Scientist: The target is an HPt domain-containing protein from Meyerozyma: MSEEKKSKLQESGLIEWPVFSELIAMDEDEEGFSKSLFQTFVDQFVETCHDLELNLKEQNLDKLSGLGHYLKGSAAALGLEKISNECERIQNYGKKINFDNFKLEDSSLGEDDDEFWIKLIGDALQKARDNFDQAKKALNDYFDDEL

The starting nanobody, numbered sequentially rather than by an antibody scheme, is: DVQLVESGGGLVQAGGSLRVSCAASGRTRAILVMGWFRQAPGKEREFVAAITSIGGSTYYADSVKGRFTISRDSAKNTVYLQMNSLKPEDTAVYYCAARFFGGPKDLEEDEYGIYWGQGTQVTVSS

Folding the sequences together gives this model.
Amino acid sequence: MSEEKKSKLQESGLIEWPVFSELIAMDEDEEGFSKSLFQTFVDQFVETCHDLELNLKEQNLDKLSGLGHYLKGSAAALGLEKISNECERIQNYGKKINFDNFKLEDSSLGEDDDEFWIKLIGDALQKARDNFDQAKKALNDYFDDEL
Amino acid sequence: DVQLVESGGGLVQAGGSLRVSCAASGRTRAILVMGWFRQAPGKEREFVAAITSIGGSTYYADSVKGRFTISRDSAKNTVYLQMNSLKPEDTAVYYCAARFFGGPKDLEEDEYGIYWGQGTQVTVSS
Repeated sequence: MSEEKKSKLQESGLIEWPVFSELIAMDEDEEGFSKSLFQTFVDQFVETCHDLELNLKEQNLDKLSGLGHYLKGSAAALGLEKISNECERIQNYGKKINFDNFKLEDSSLGEDDDEFWIKLIGDALQKARDNFDQAKKALNDYFDDEL
Repeated sequence: DVQLVESGGGLVQAGGSLRVSCAASGRTRAILVMGWFRQAPGKEREFVAAITSIGGSTYYADSVKGRFTISRDSAKNTVYLQMNSLKPEDTAVYYCAARFFGGPKDLEEDEYGIYWGQGTQVTVSS
């Protein structure tokens, strides 16, 4: 049973297995350790996404970059690489750094327009949420509980 | 819901050593990075060192590398900064800092989500 749930989560590609394995190993010393970390991340992500939405409306690029960086580090520490990568996009776009040369279809905006960056952040945020929903579902199945 | 309390500050002569400590309480399980900042009079707060609870990875500002050592006692939720070869320019209020999750460099770079201690004064005289 435990090995079947581990294989399913590992094969999902939603989590960096070496990182996840290290977290789970700590449960031997402190029961519920890894689950409590992921629960804390779920709470943090939901709260921070709310803040990201507010700052998207206000077009506050500096705040968006800081929030993106905060979530990037949090997701990476838990092995949630797909979420961390989208948060890295938020961080860089908030600094007006087109580090990945990603472009939205049918955009006429130039890099000198704040809305150019706001739209790219919106794309990254949506993808981070999609990955979060998938990871949460997989983790709920793994932990046999609702995070 | 996280409280950080520093101790161990004081007056020390140049070339001397001092160890400061920071005890964490409250919701500490997800505090995976702890570290130190310092603020000298009239200057902005600057990063000093950070350590992770998982893996024990460390990261130091260039100005203290080789002289300062950060360490952690996970059983006591306490982080230490051993400061050797102290210089007058090390005089500052030293602040403990922590965040949920993250790696050691994230503590230096983050503007949000940082828990701060009250600070402890370190004074290095000539």

Colleague: All the structures and binding outcomes here are computational predictions, not measurements.

Scientist: What does R27D+G55R do? The binder's Arg27 in CDR1 grazes target Thr40, and Gly55 in CDR2 grazes target Glu22.

Colleague: Computed binding goes down sharply, with no reliable pose. Either the charge reversal at 27 or the added bulk at 55 could be responsible.

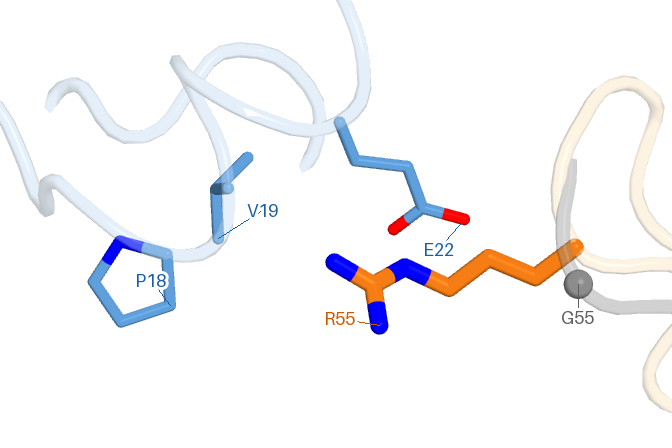
G55R overlaid on the earlier pose near target Pro18, Val19 and Glu22, with the old side chain gray, the new one orange and target residues blue. In every panel, a dashed line is a polar contact in that particular model; the description keeps to bonds found in a majority of the models.

Scientist: And G55A+D110A? Gly55 sits by target Glu22, while Asp110 in CDR3 hydrogen-bonds to target His69.

Colleague: Computed binding goes up, making this the current lead. Ala55 still brushes Glu22, and Ala110 has no steady partner, but binder Glu111 gains a salt bridge to target Lys95. Removing one acid from an acidic stretch may help its neighbor pair up, though either change could account for the gain.

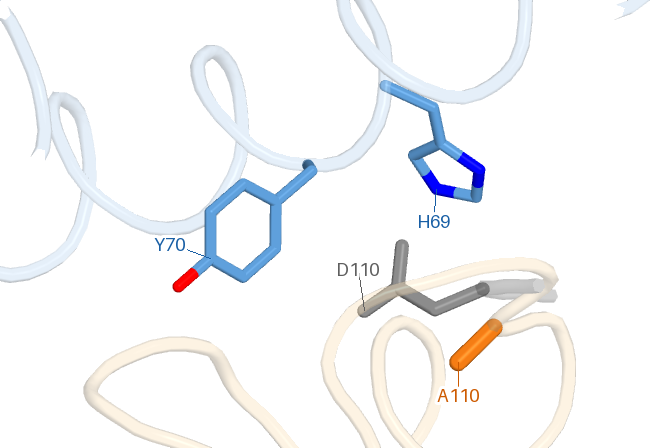
D110A beside target His69 and Tyr70.

Scientist: From that lead, what about A55D+G102S? Ala55 is near target Glu22, and Gly102 in CDR3 lightly contacts target Gly73, Ser74 and Ala77.

Colleague: The calculation strongly disfavors it and cannot place the binder confidently. Asp55 may repel Glu22, or serine may not fit so close to the target helix.

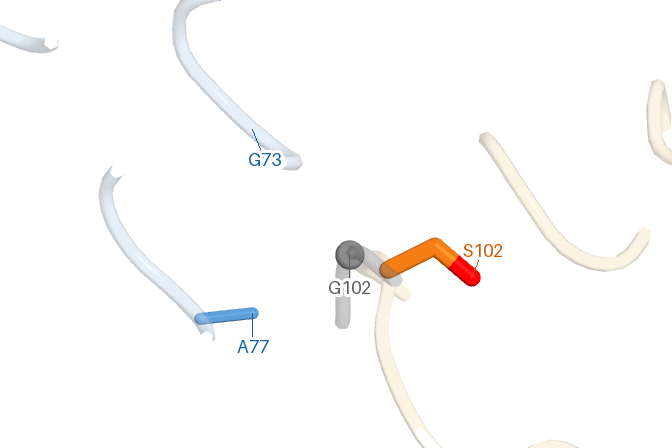
G102S beside target Gly73 and Ala77.

Scientist: How does A55L+Y112S fare? Ala55 skims target Glu22, and Tyr112 in CDR3 rests against target Lys63 and Gly66.

Colleague: It is predicted to diminish binding greatly, leaving the pose uncertain. Serine probably cannot cover the helix surface as an aromatic ring does, although leucine could also crowd position 55.

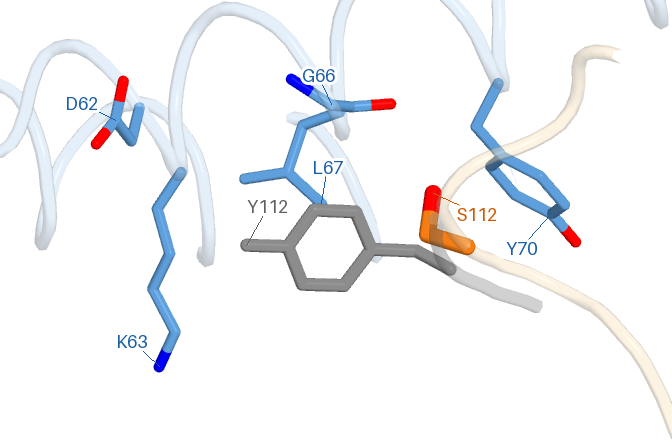
Y112S overlaid on the earlier pose, with target Asp62, Lys63, Gly66, Leu67 and Tyr70.

Scientist: Consider R29L+R99G. Arg29 in CDR1 lies against target Glu30, Phe33 and Ser36, forming a salt bridge with the glutamate. Arg99 in CDR3 leans on target Tyr70 and hydrogen-bonds to its backbone and to target Ser74.

Colleague: Computed binding falls steeply. Leu29 keeps only Phe33, and Gly99 holds nothing steadily. Binder Phe100 picks up target Thr40, Phe41 and Ser74, but binder Ala30 loses Thr40, and binder Phe101 loses target Leu37 and Thr40. The arginines' polar bonds may keep these loops in register.

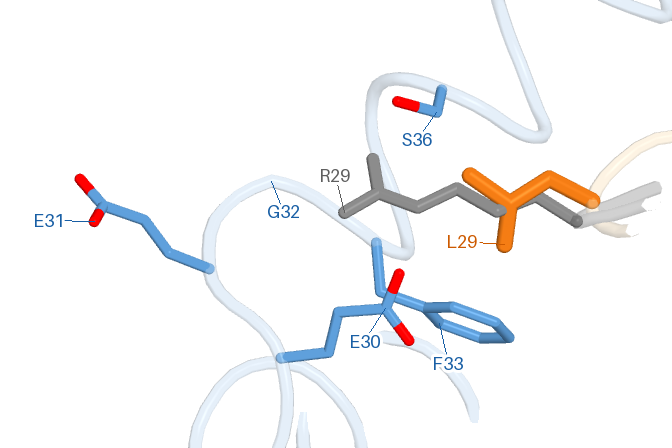
R29L with target Glu30, Glu31, Gly32, Phe33 and Ser36.

Scientist: What about L32A+G113Q? Leu32 in CDR1 just reaches target Leu37 and Ala77, and Gly113 in CDR3 just reaches target Tyr70.

Colleague: That mutant is heavily disfavored by the calculation, and no dependable complex emerges. Alanine might leave a hydrophobic gap, or glutamine might strain a loop that needs glycine's flexibility.

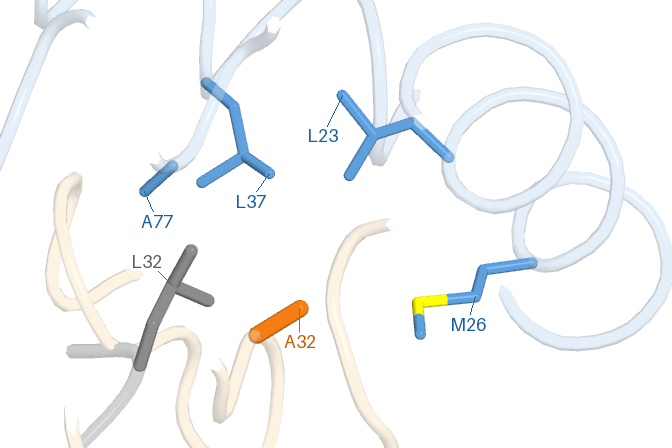
L32A with target Leu23, Met26, Leu37 and Ala77.

Scientist: And R29L+L32Y? These replace the arginine paired with target Glu30 and the leucine near target Leu37 and Ala77.

Colleague: Computed binding goes far down, without a trustworthy pose. Leucine cannot form the salt bridge, and tyrosine may be too large at 32.

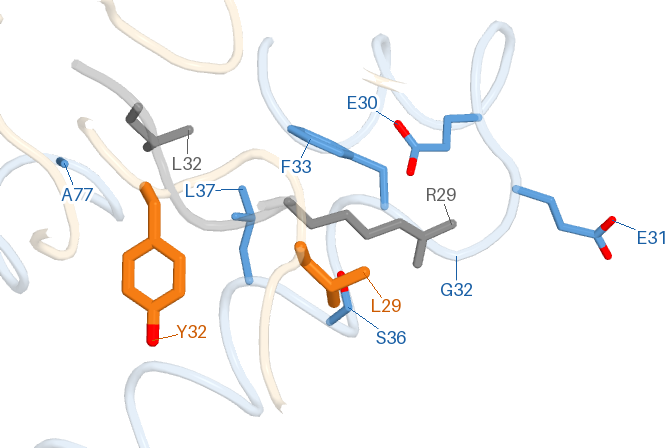
R29L+L32Y with target Glu30, Glu31, Gly32, Phe33, Ser36, Leu37 and Ala77.

Scientist: What happens with F100Y+F101L in CDR3? Phe100 contacts target Gln44, and Phe101 sits among target Leu37, Thr40, Phe41, Ser74 and Leu78.

Colleague: The pair is predicted to boost binding and is carried into the current lead. Tyr100 rests on Thr40, Leu101 keeps the phenylalanine's partners, and binder Glu109 settles against target His69. Leucine may fit this largely hydrophobic patch between helices more easily, while tyrosine may suit its polar edge. Neither change can be credited alone.

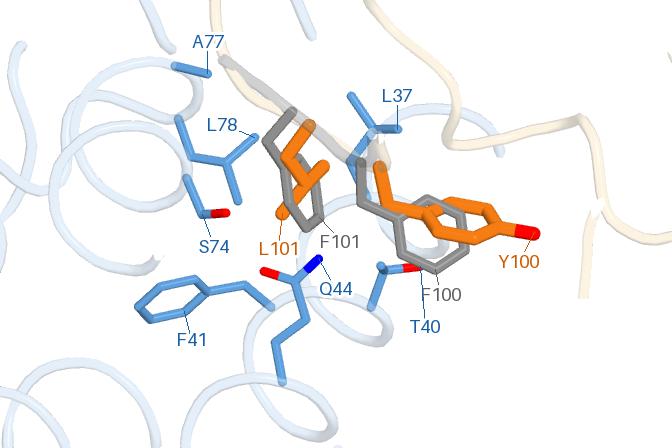
F100Y+F101L with target Leu37, Thr40, Phe41, Gln44, Ser74, Ala77 and Leu78.

Scientist: Building on that, what of L101F+D106W? Leu101 occupies that patch, and Asp106 in CDR3 grazes target His69 and Gly73.

Colleague: Computed binding drops markedly, and the pose becomes unreliable. Earlier leads accommodate Phe101, so I suspect the bulky tryptophan, though phenylalanine may also fit less well beside binder Tyr100.

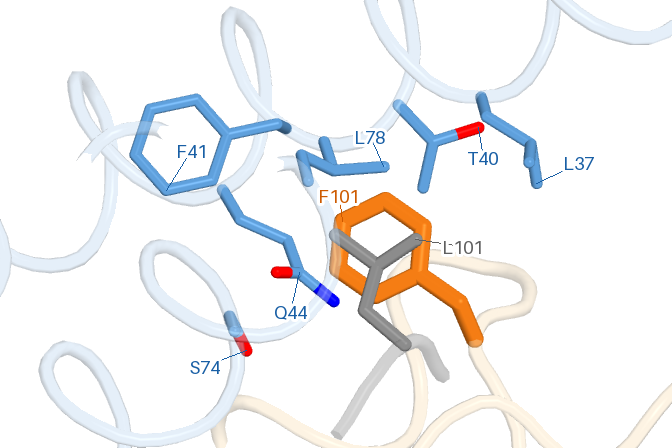
L101F with target Leu37, Thr40, Phe41, Gln44, Ser74 and Leu78.

Scientist: How about G102H+E109D? Gly102 skims target Gly73, Ser74 and Ala77, while Glu109 lies against target His69 and hydrogen-bonds to it.

Colleague: This is strongly disfavored by the calculation, with no clear binding arrangement. As with serine, a side chain at 102 may collide with the helix. The shorter aspartate could also fall short of His69.

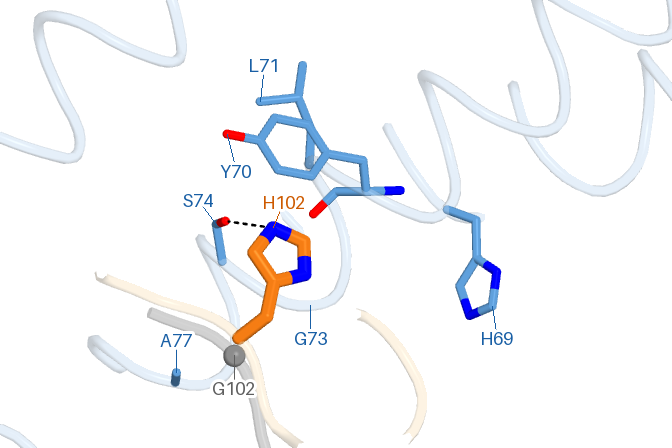
G102H with target His69, Tyr70, Leu71, Gly73, Ser74 and Ala77.

Scientist: And R29Y+Y112W? In the current lead, Arg29 contacts target Phe33, pairs with target Glu30 and hydrogen-bonds to the backbone of target Glu31. Tyr112 covers target Gly66, Leu67 and Tyr70.

Colleague: The changes are predicted to diminish binding severely, and the new contacts cannot be assigned. Tyrosine lacks the positive charge that seems to suit that acidic loop, and tryptophan may be too broad at 112.

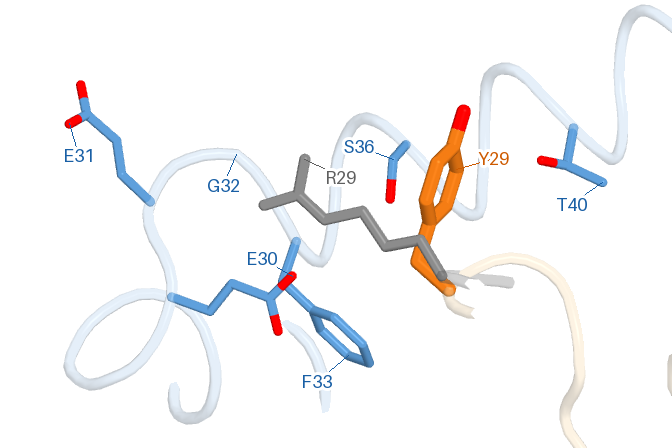
R29Y overlaid on the earlier pose, with target Glu30, Glu31, Gly32, Phe33, Ser36 and Thr40.

Scientist: What does R99M+L101F give? Arg99 hydrogen-bonds to the target's Tyr70 backbone and Ser74, and Leu101 sits in the patch around target Phe41.

Colleague: Computed binding goes down a long way. Met99 finds no stable partner, and Phe101 leaves target Leu37 while adding target Gln44 and Ala77. Binder Arg27 gains a salt bridge to target Asp43, and binder Ala30 meets Leu37, but the binder's Ile54 and Glu109 lose their packing against target Glu22 and His69, respectively. Methionine, like glycine, cannot supply arginine's side-chain hydrogen bonds, which may let the interface slip.

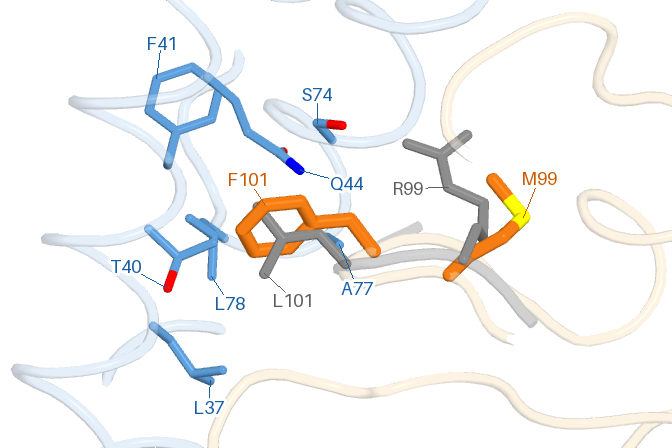
R99M+L101F with target Leu37, Thr40, Phe41, Gln44, Ser74, Ala77 and Leu78.

Scientist: What about I54L+L101N? Ile54 in CDR2 rests on target Glu22 and Phe33, and Leu101's partners include target Leu37, Phe41 and Leu78.

Colleague: The calculation disfavors it by a wide margin and yields no convincing pose. Asparagine is close to leucine in size, but burying its amide among hydrophobic residues is probably costly. The change at 54 may contribute too.

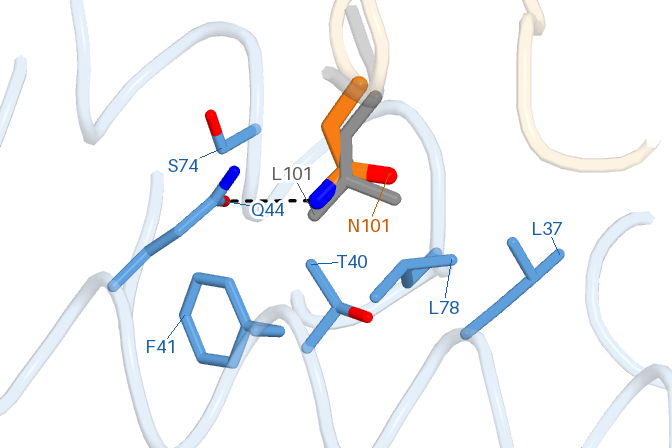
L101N with target Leu37, Thr40, Phe41, Gln44, Ser74 and Leu78.

Scientist: And I54L+E111L? Ile54 has those same partners, and Glu111 now only brushes target Gly66 and Lys95.

Colleague: Computed binding plunges, and the placement is again uncertain. The contacts don't readily explain so large a loss. Isoleucine's branching may matter, or Glu111 may offer useful attraction to Lys95 even without close contact.

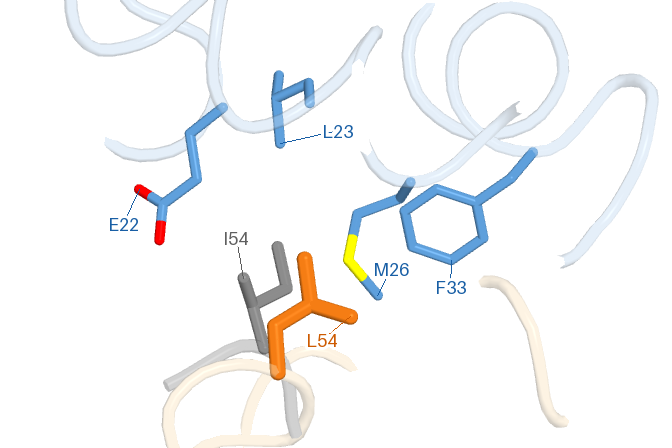
I54L overlaid on the earlier pose, with target Glu22, Leu23, Met26 and Phe33.

Scientist: How does R29Y+I54W fare? Arg29 engages target Glu30, Glu31 and Phe33, and Ile54 meets target Glu22 and Phe33.

Colleague: Computed binding goes down. Trp54 keeps isoleucine's partners and adds target Leu23 and Met26, while Tyr29 rests only on target Ser36. Losing arginine's salt bridge and backbone bond may outweigh any benefit from the wider hydrophobic contact.

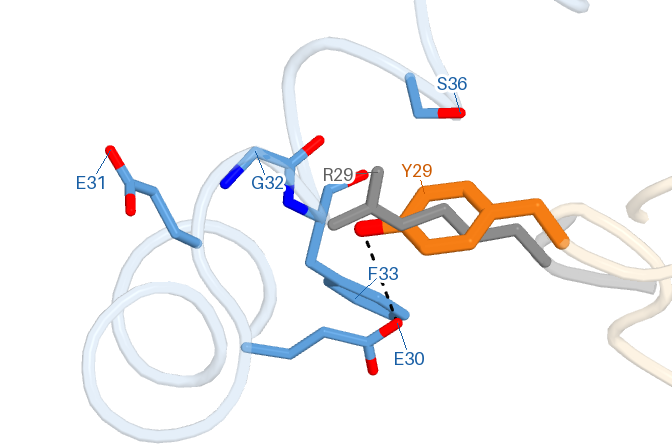
R29Y with target Glu30, Glu31, Gly32, Phe33 and Ser36.

Scientist: Which design comes out best overall?

Colleague: The one carrying G55A+F100Y+F101L+D110A. Its predicted binding is far better than the starting design's, and its interface is modelled confidently: DVQLVESGGGLVQAGGSLRVSCAASGRTRAILVMGWFRQAPGKEREFVAAITSIAGSTYYADSVKGRFTISRDSAKNTVYLQMNSLKPEDTAVYYCAARYLGGPKDLEEAEYGIYWGQGTQVTVSS

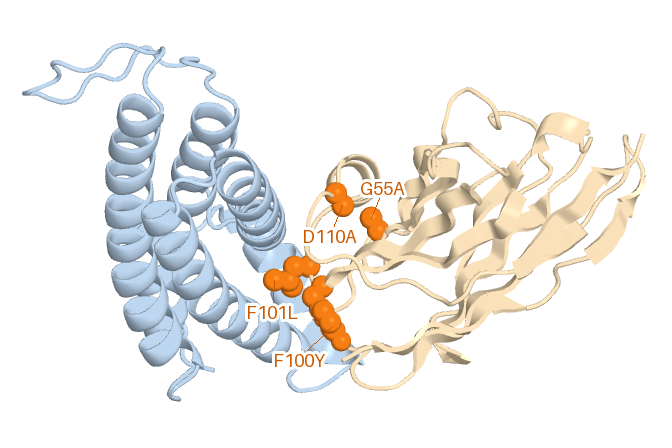
The whole final complex, with the target pale blue, the binder pale orange and side chains that differ from the start as orange spheres.

Scientist: So what does this target want from a binder?

Colleague: The predictions favor a hydrophobic center flanked by polar anchors. Binder Leu101 fills the patch around target Leu37, Phe41 and Leu78, with the binder's Tyr100, Ala30 and Leu32 alongside. Arginine suits position 29, facing the target's acidic Glu30 and Glu31, and position 99, bonding to target Tyr70 and Ser74. The binder's Ile54 covers target Phe33, its Glu109 reaches target His69, and its Tyr112 lays a ring against the helix at target Gly66. Alanines at 55 and 110 are favored together.

The calculation disfavors mutants that remove either anchoring arginine, make 101 polar, enlarge Gly102, go beyond alanine at 55, or replace Leu32, Ile54 or Tyr112. Because every mutant pairs two changes, each of these single-position preferences is an inference.